Walk-through: editing an antibody Fv against a tetratricopeptide repeat protein

The target is a tetratricopeptide repeat protein from Bacilli; the sequence shown may be one domain of it.

Target sequence: MFKGLFKKRNSHVPKKEENQTPETKPARDPEELKQELHHLQQQLRQAEDGDKITILNNLGQIYQELGDADQAIQYFEKSLAEKEQFGSAYNGLLFLYDRKRQEAARAKNDDEIQKWVSKMDRLVDMSKRVMRSSLS

Starting antibody, heavy chain (HC) and light chain (LC), each numbered sequentially from its first residue: VH: QVQLKESGPDLVQPSQTLSLTCTVSGFSLTDYSVHWVRQPPGKGLEWVGTLMFNGLPFYNSALKSRLSISRDTSKNQVFLKLSSLETEDTAMYYCTRVDQRPNGSWPSDYWGQGTSVTVSS VL: DIQMTQTTSSLSASLGDRVTFSCRASQDIENYLNWYQQKPDGTVKLLIFYASRLYSGVPSRFSGSGSGTDYSLTIANLEQEDFATYFCQQGYIPLSTFGSGTKLEIK

Computed backbone of the complex, before any changes:
Amino acid sequence: MFKGLFKKRNSHVPKKEENQTPETKPARDPEELKQELHHLQQQLRQAEDGDKITILNNLGQIYQELGDADQAIQYFEKSLAEKEQFGSAYNGLLFLYDRKRQEAARAKNDDEIQKWVSKMDRLVDMSKRVMRSSLS
Amino acid sequence: QVQLKESGPDLVQPSQTLSLTCTVSGFSLTDYSVHWVRQPPGKGLEWVGTLMFNGLPFYNSALKSRLSISRDTSKNQVFLKLSSLETEDTAMYYCTRVDQRPNGSWPSDYWGQGTSVTVSS
Amino acid sequence: DIQMTQTTSSLSASLGDRVTFSCRASQDIENYLNWYQQKPDGTVKLLIFYASRLYSGVPSRFSGSGSGTDYSLTIANLEQEDFATYFCQQGYIPLSTFGSGTKLEIK
């Protein structure tokens, strides 16, 4: 009856890689994203430190959805500078730093490769610190 | 054609160490993270741990003291070792590919078929 | 750790029905929420990621919604193959967690 319980999963389709366009394409309407971007930038000028982190993370996410990796990195880095923690800034930077390293490798730009490898190493060091302090 | 396949012993004794292997194809372990997920009989899915694409492991807090996850990227293999086995470690063990692309939520987009492990004297 | 709560352990429904599954996170997970289907034979498939995005090849009768701490999966026009167990999962932090699952049974 459960002969299929241990059957190999369907291997025929690498669905997310072939059928999903690059993650830099907006999932939401670009005009809606730009309106939200403007709103959040206004809020950021008035934010206290706790609110500031949430606003920085949202800005990073919106720039990522718009395909502006440089701005997304900037805002996620500002967020982690406010507080070292797991969440959308950590997740975003983990991916974006590796993407940048891959782009530098395709361009055979050794200085850029080392830049992004170093940023990734510092992010890993931060994650080790976060794990350690969560034990206290 | 992304595939993951779990392998290892199906019967082990308490206090022994479980050693499982996840063999992958159709993707590189340096591009995707891998979860180990288990399911005790009649129960839900439990995340065991993750090996990140950069080699950094993360472990379920309840299992951390007994758990080791590692890889050999040249052989397309991820390893799970769980020491000091208890009967409560009886479960189906799955490995999964994790998609960490942006605007994603780190989902497990491909799952192995699972391997059944019984811990019994 | 982030706890994921699916308070309903089972639902009963008929072919053609519309059903909704609920999932609650113990903190804001910013839409880092995934839904999986597990068939009775044990096979698991991704349905929805990032709270509302349909995974490639998943029928459009599946949809996801929610934000913050409260998330939902909806199946419209239930078909025979939809009778399975549904799990939510947070991918917000590296220490991932699953909900306990909700089994959908045929009435």

The structures described here are computed, and so is every effect on binding, read from how a structure prediction model scores the interface; nothing was measured.

1. The first variant carries three edits to the starting antibody: HC p.Tyr32Gln in CDR-H1, HC p.Phe53Ser in CDR-H2 and LC p.Tyr92Arg in CDR-L3. HC Tyr32 has no steady contact with the target. HC Phe53 packs against target Leu94 and Asp98, while LC Tyr92 lies on target Gly87 and its backbone hydrogen-bonds to target Asn91. The variant is a far poorer predicted binder, so the starting antibody remains the working design. The model finds no placement reliable enough for the new contacts to be read. Replacing two aromatic contact residues with a small polar one and a charged one probably hurts, but the three edits cannot be told apart.

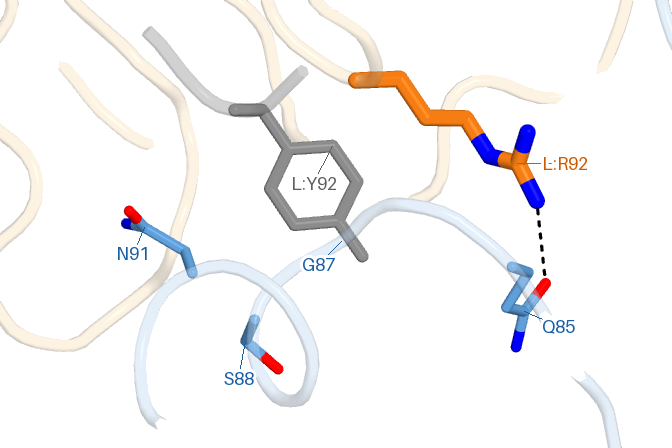
LC p.Tyr92Arg near target Gln85, Gly87, Ser88 and Asn91, with the old side chain in gray, the new one in orange and the target's residues in blue. Throughout, dashed lines are the polar contacts of just the one model drawn; some don't hold up in repeat predictions, and the text doesn't count them.

2. The next variant has one edit, HC p.Met52Phe, in CDR-H2. Met52 only grazes target Leu94. The edit is predicted to weaken binding greatly, and Met52 stays. Phe52 does pack against Leu94, yet the whole binder shifts on the target. The gained contact doesn't explain the loss; perhaps the bulkier ring is poorly accommodated here.

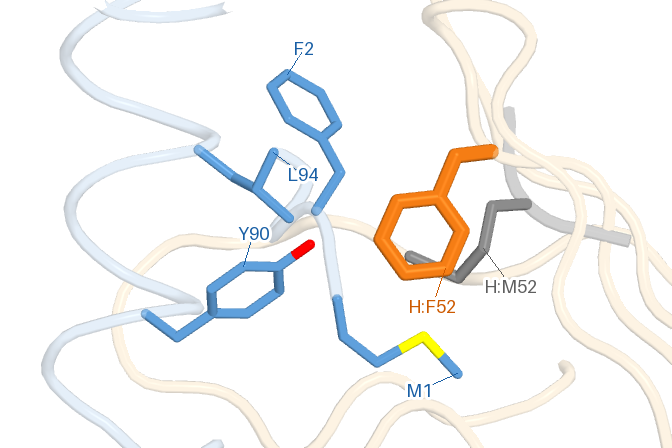
HC p.Met52Phe near target Met1, Phe2, Tyr90 and Leu94.

3. Two positions along CDR-H2, the edit is HC p.Asn54Phe. Asn54 makes only slight contact with target Leu94, Met120 and Val124. Here there is a large predicted gain in binding, and Phe54 joins the working design. The new ring packs on Leu94 and Val124. The pose moves, and HC Leu56 gives up its own packing on Val124. A likely reason is polarity: a large nonpolar side chain suits these greasy neighbors better than asparagine's polar amide.

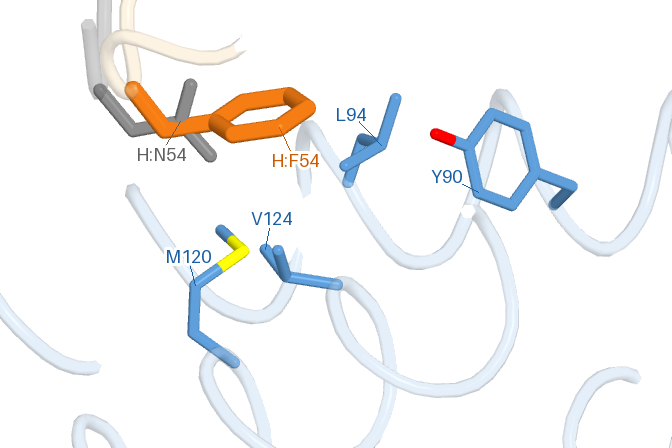
HC p.Asn54Phe near target Tyr90, Leu94, Met120 and Val124.

4. Three edits come together: HC p.Phe53Leu in CDR-H2, HC p.Gly104Ala in CDR-H3 and LC p.Ser56Phe in CDR-L2. In the working design, HC Phe53 packs on target Leu94, Asp98 and Met120. HC Gly104 has no steady contact, and LC Ser56 lightly meets target Pro22 and Glu23. This variant is predicted to bind far more weakly, and none of its edits is kept. Leu53 loses steady contact with the target, and Ala104 makes none. LC Phe56 gains packing on target Gln20, but the pose shifts: LC Tyr92 loses its backbone hydrogen bond to Asn91, and LC Pro94 its packing on target Tyr90. Leucine's smaller, non-aromatic side chain may be part of the problem, though the other two edits could share the blame.

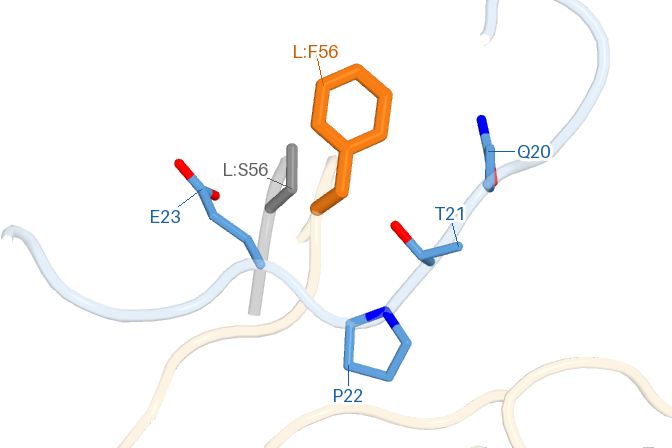
LC p.Ser56Phe near target Gln20, Thr21, Pro22 and Glu23.

5. Position 53 is edited again, as HC p.Phe53Trp, alongside HC p.Asp99Val and HC p.Trp106Phe in CDR-H3. Phe53 has the three contacts just described, Asp99 has no steady one, and Trp106 packs on target Asn91 and Leu94. Together the edits make a better predicted binder, by a plain margin, and all three enter the working design. Trp53 still packs on Leu94 and Asp98, though no longer on Met120. Val99 lies lightly against target Thr21, and Phe106 keeps Asn91 but not Leu94. With a shift in pose, HC Asp31 now packs on target Pro14. Keeping a large aromatic at 53 is consistent with the gain, but no single edit can claim it.

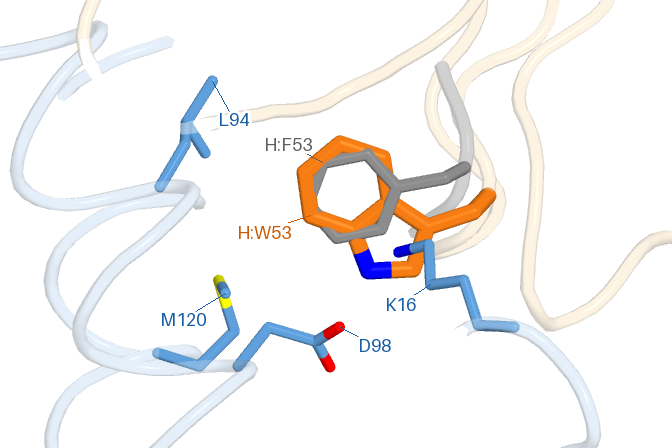
HC p.Phe53Trp near target Lys16, Leu94, Asp98 and Met120.

6. A single edit follows in CDR-H3: HC p.Arg101Tyr. Arg101 packs on target Thr21, and its side chain hydrogen-bonds to the backbone of target Pro22. Predicted binding is essentially unchanged, and the working design keeps Arg101. Tyr101 packs on target Asn19 instead, while the pose shifts and HC Asp31 loses Pro14. One polar-edged contact seems to have been traded for another of similar worth.

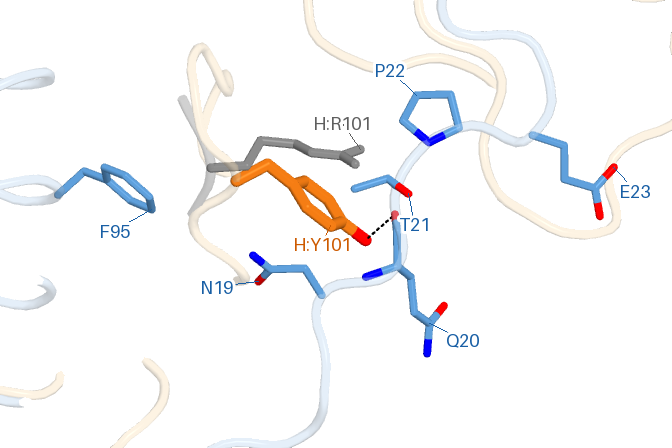
HC p.Arg101Tyr near target Asn19, Gln20, Thr21, Pro22, Glu23 and Phe95.

7. On the light chain, the edit is LC p.Arg53Thr in CDR-L2. Arg53 packs on target Glu23, a residue of opposite charge. The variant comes out about level with the working design, which stays as it was. Thr53 merely brushes target Lys25. Elsewhere, HC Asp31 loses Pro14 and HC Pro102 loses its packing on target Phe95. The arginine's contact with Glu23 therefore appears to add little to predicted binding.

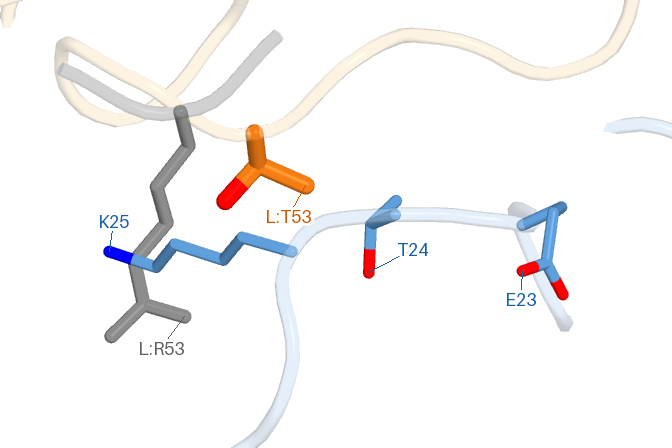
LC p.Arg53Thr near target Glu23, Thr24 and Lys25.

8. This variant combines HC p.Gly26Asn and HC p.Phe27Ile, both in CDR-H1, with LC p.Tyr92Glu in CDR-L3. Neither heavy-chain residue has a steady target contact; LC Tyr92 packs on Gly87 and forms its backbone hydrogen bond to Asn91. A large predicted loss results, and the working design is unchanged. Asn26 and Ile27 still touch nothing steadily. Glu92 stays on Gly87 without the bond to Asn91. As the pose shifts, HC Lys64 gains target Leu135 and LC Leu95 gains target Phe86, while HC Asp31 loses Pro14, HC Trp53 loses Asp98 and LC Ile93 loses Phe86. A charged side chain is probably a poor stand-in for tyrosine's aromatic ring, but the heavy-chain edits may also contribute.

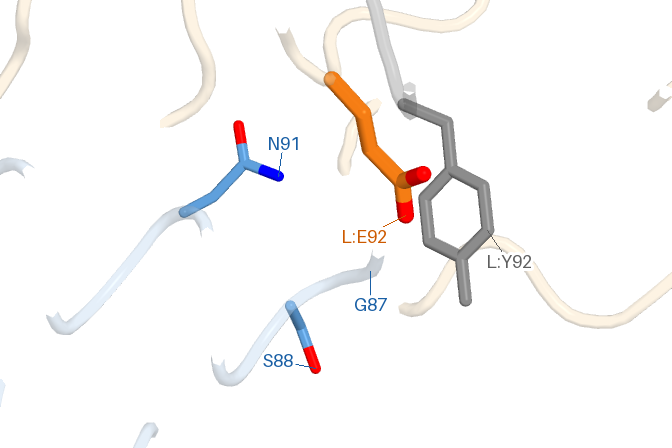
LC p.Tyr92Glu near target Gly87, Ser88 and Asn91.

9. Three heavy-chain edits are combined: p.Asp31Ile in CDR-H1, p.Leu56Arg in CDR-H2 and p.Arg97Gln in CDR-H3. Asp31 packs on Pro14, Leu56 packs on target Lys128, and Arg97 has no steady contact. The result is a much poorer predicted binder, and none of the edits is carried forward. Arg56 makes salt bridges with target Asp121 and Asp125, a side-chain hydrogen bond to the backbone of Asp121, and packing on Val124, but it also sits near the like charge of Lys128. Ile31 and Gln97 have no steady contact. In the shifted pose, HC Trp53 packs on target Arg101 and Met120, and HC Phe58 on Val124. However, Trp53 and Phe54 both leave Leu94, and Phe106 leaves Asn91. The new salt bridges probably don't repay that lost packing.

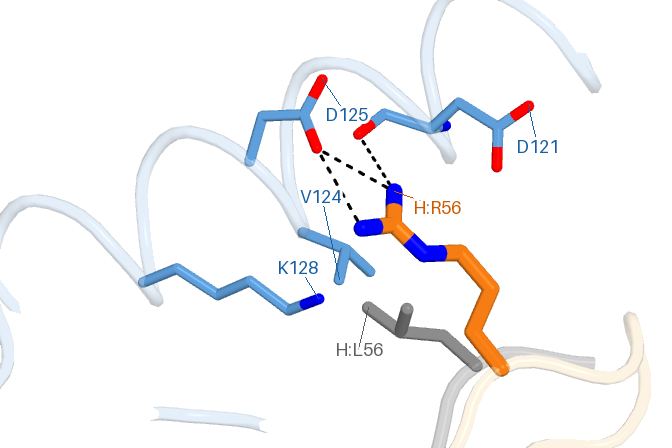
HC p.Leu56Arg near target Asp121, Val124, Asp125 and Lys128, with the old binder laid onto the new pose.

10. The edit HC p.Gln100Asn shortens a side chain in CDR-H3. Gln100 packs on Phe95, and its side chain hydrogen-bonds to the backbone of Leu94. No real change in binding is predicted, and Gln100 remains. Asn100 keeps Phe95 but loses the hydrogen bond; the pose shifts, HC Asp31 loses Pro14 and HC Leu56 loses Lys128. That hydrogen bond, then, seems to contribute little.

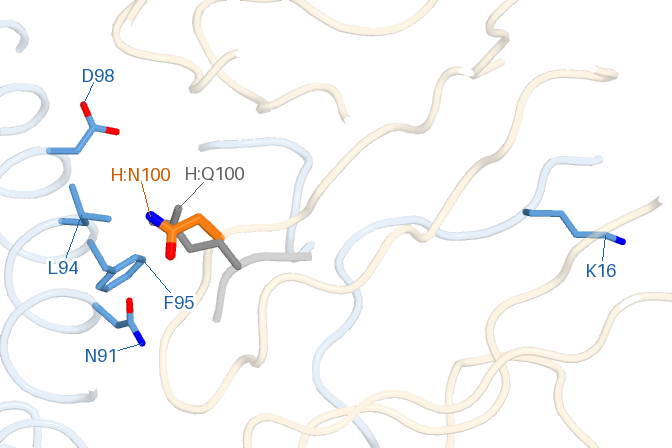
HC p.Gln100Asn near target Lys16, Asn91, Leu94, Phe95 and Asp98.

11. LC p.Tyr92Asn now stands alone. As before, Tyr92 packs on Gly87 and its backbone hydrogen-bonds to Asn91. The edit is predicted to weaken binding, plainly though not drastically, and Tyr92 stays. Asn92 still hydrogen-bonds to Asn91, now through its side chain, but no longer packs on Gly87. HC Phe58 gains target Ser127, and LC Glu30 gains a hydrogen bond to target Asn57 and packing on target Ser88. Against this, HC Trp53 loses Asp98, HC Phe54 loses Leu94 and LC Ile93 loses Phe86. The likely cost is the tyrosine's aromatic bulk, which a small polar side chain can't replace.

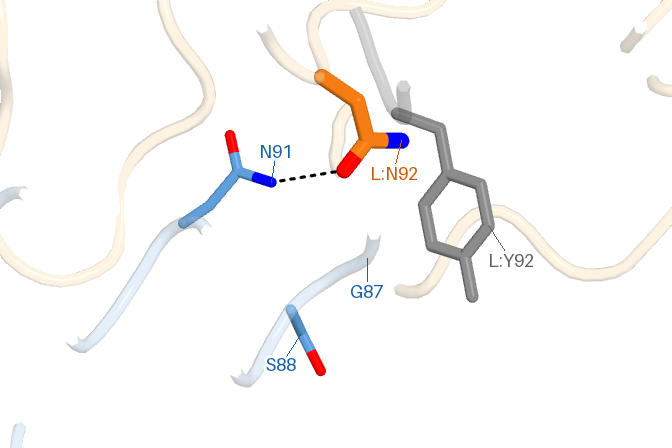
LC p.Tyr92Asn near target Gly87, Ser88 and Asn91.

12. The same light-chain edit, LC p.Tyr92Asn, is joined by HC p.Phe58Leu in CDR-H2 and HC p.Phe106Val in CDR-H3. Phe58 packs on Phe86 and target Met131, Phe106 packs on Asn91, and LC Tyr92 has its usual contacts. Binding is predicted to be far weaker, and the working design stands. Leu58 holds both of its neighbors, Val106 barely reaches Asn91, and Asn92 packs on Gly87 without a hydrogen bond to Asn91. HC Tyr32 gains a side-chain hydrogen bond to the backbone of target Glu17, HC Trp53 gains Met120 and HC Lys64 gains Leu135. Lost are HC Asp31 on Pro14, Trp53 on Leu94 and Leu56 on Lys128. Since Asn92 alone costs less, the smaller side chains at 58 and 106 probably add to the harm, in shares that can't be separated.

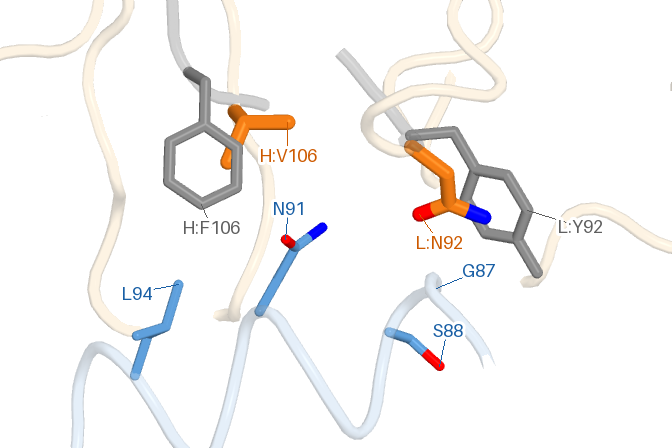
LC p.Tyr92Asn and HC p.Phe106Val near target Gly87, Ser88, Asn91 and Leu94.

13. HC p.Arg101Tyr returns, with HC p.Gln100Leu beside it in CDR-H3 and LC p.Tyr32Phe in CDR-L1. Gln100 and Arg101 have the contacts given earlier, and LC Tyr32 packs on Ser88 and Asn91. The trio brings a plain predicted gain, and all three edits enter the working design. Leu100 packs on Leu94 and Phe95, Tyr101 on Gln20, and LC Phe32 keeps both of its contacts. The pose shifts; HC Asn103 and Gly104 gain backbone hydrogen bonds to target Gln61 and Asn91, LC Tyr50 gains a hydrogen bond to Gln61, and HC Asp31 loses Pro14. Leucine's nonpolar side chain plausibly suits Leu94 and Phe95, but the credit belongs to the set.

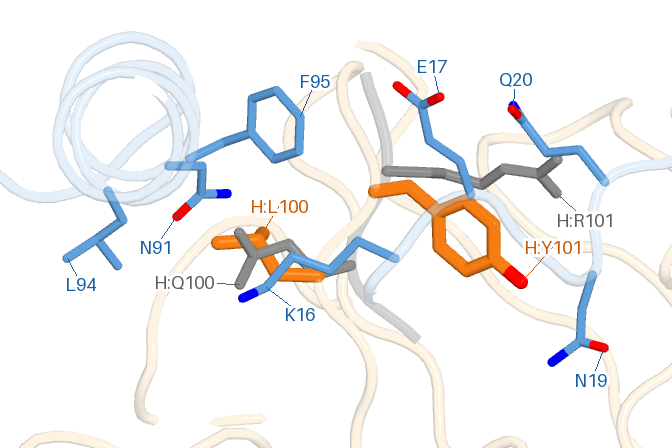
HC p.Arg101Tyr and HC p.Gln100Leu near target Lys16, Glu17, Asn19, Gln20, Asn91, Leu94 and Phe95.

14. The edit HC p.Gly26Ser adds a small polar side chain in CDR-H1, where Gly26 has no steady target contact. Predicted binding stays about the same, and Gly26 is retained. Ser26 touches nothing steadily either, despite a shift in pose, which fits its lack of effect.

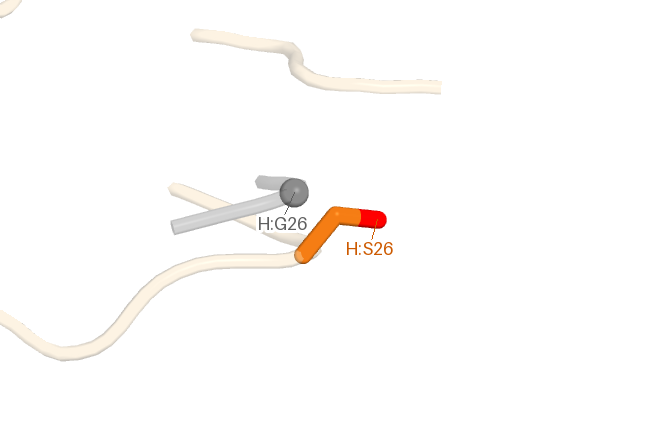
HC p.Gly26Ser, with no target residue close enough to be drawn.

The best design overall is the working design formed in paragraph 13, predicted to bind far more strongly than the starting antibody: VH: QVQLKESGPDLVQPSQTLSLTCTVSGFSLTDYSVHWVRQPPGKGLEWVGTLMWFGLPFYNSALKSRLSISRDTSKNQVFLKLSSLETEDTAMYYCTRVVLYPNGSFPSDYWGQGTSVTVSS VL: DIQMTQTTSSLSASLGDRVTFSCRASQDIENFLNWYQQKPDGTVKLLIFYASRLYSGVPSRFSGSGSGTDYSLTIANLEQEDFATYFCQQGYIPLSTFGSGTKLEIK

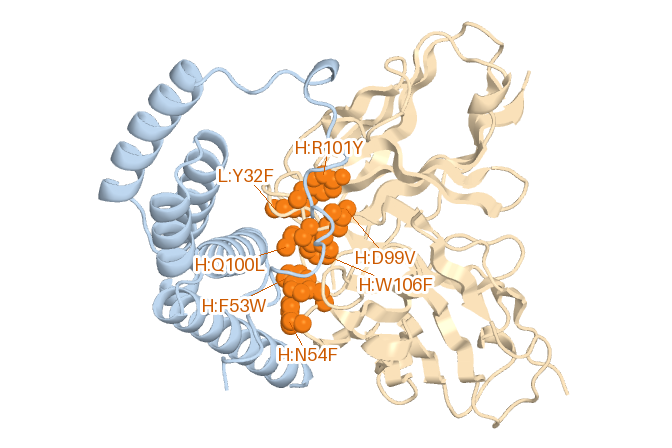
The whole final complex, with the target in pale blue, the binder in pale orange and the side chains that differ from the start as orange spheres.

What does this target want from a binder? The predictions favor a broad nonpolar surface from CDR-H2 around Leu94, Val124, Phe86 and Met131. Phenylalanine at HC 54 has the clearest support, having been tested alone. At HC 53 a large aromatic is favored: tryptophan came with a gain, serine and leucine with losses, always among other edits. Leucine at HC 56 and phenylalanine at HC 58 are best kept, with similar doubt. In CDR-H3, leucine at HC 100 suits Leu94 and Phe95, and phenylalanine at HC 106 looks safer than valine, while HC 101 accepts arginine or tyrosine. On the light chain, tyrosine at 92 deserves protection: asparagine alone weakens predicted binding, and the variants with arginine or glutamate there fare far worse. An aromatic at LC 32, tyrosine or phenylalanine, serves against Ser88 and Asn91. The predictions advise against phenylalanine at HC 52, and against trusting a new salt bridge or a single added contact when the packing on Leu94 is lost.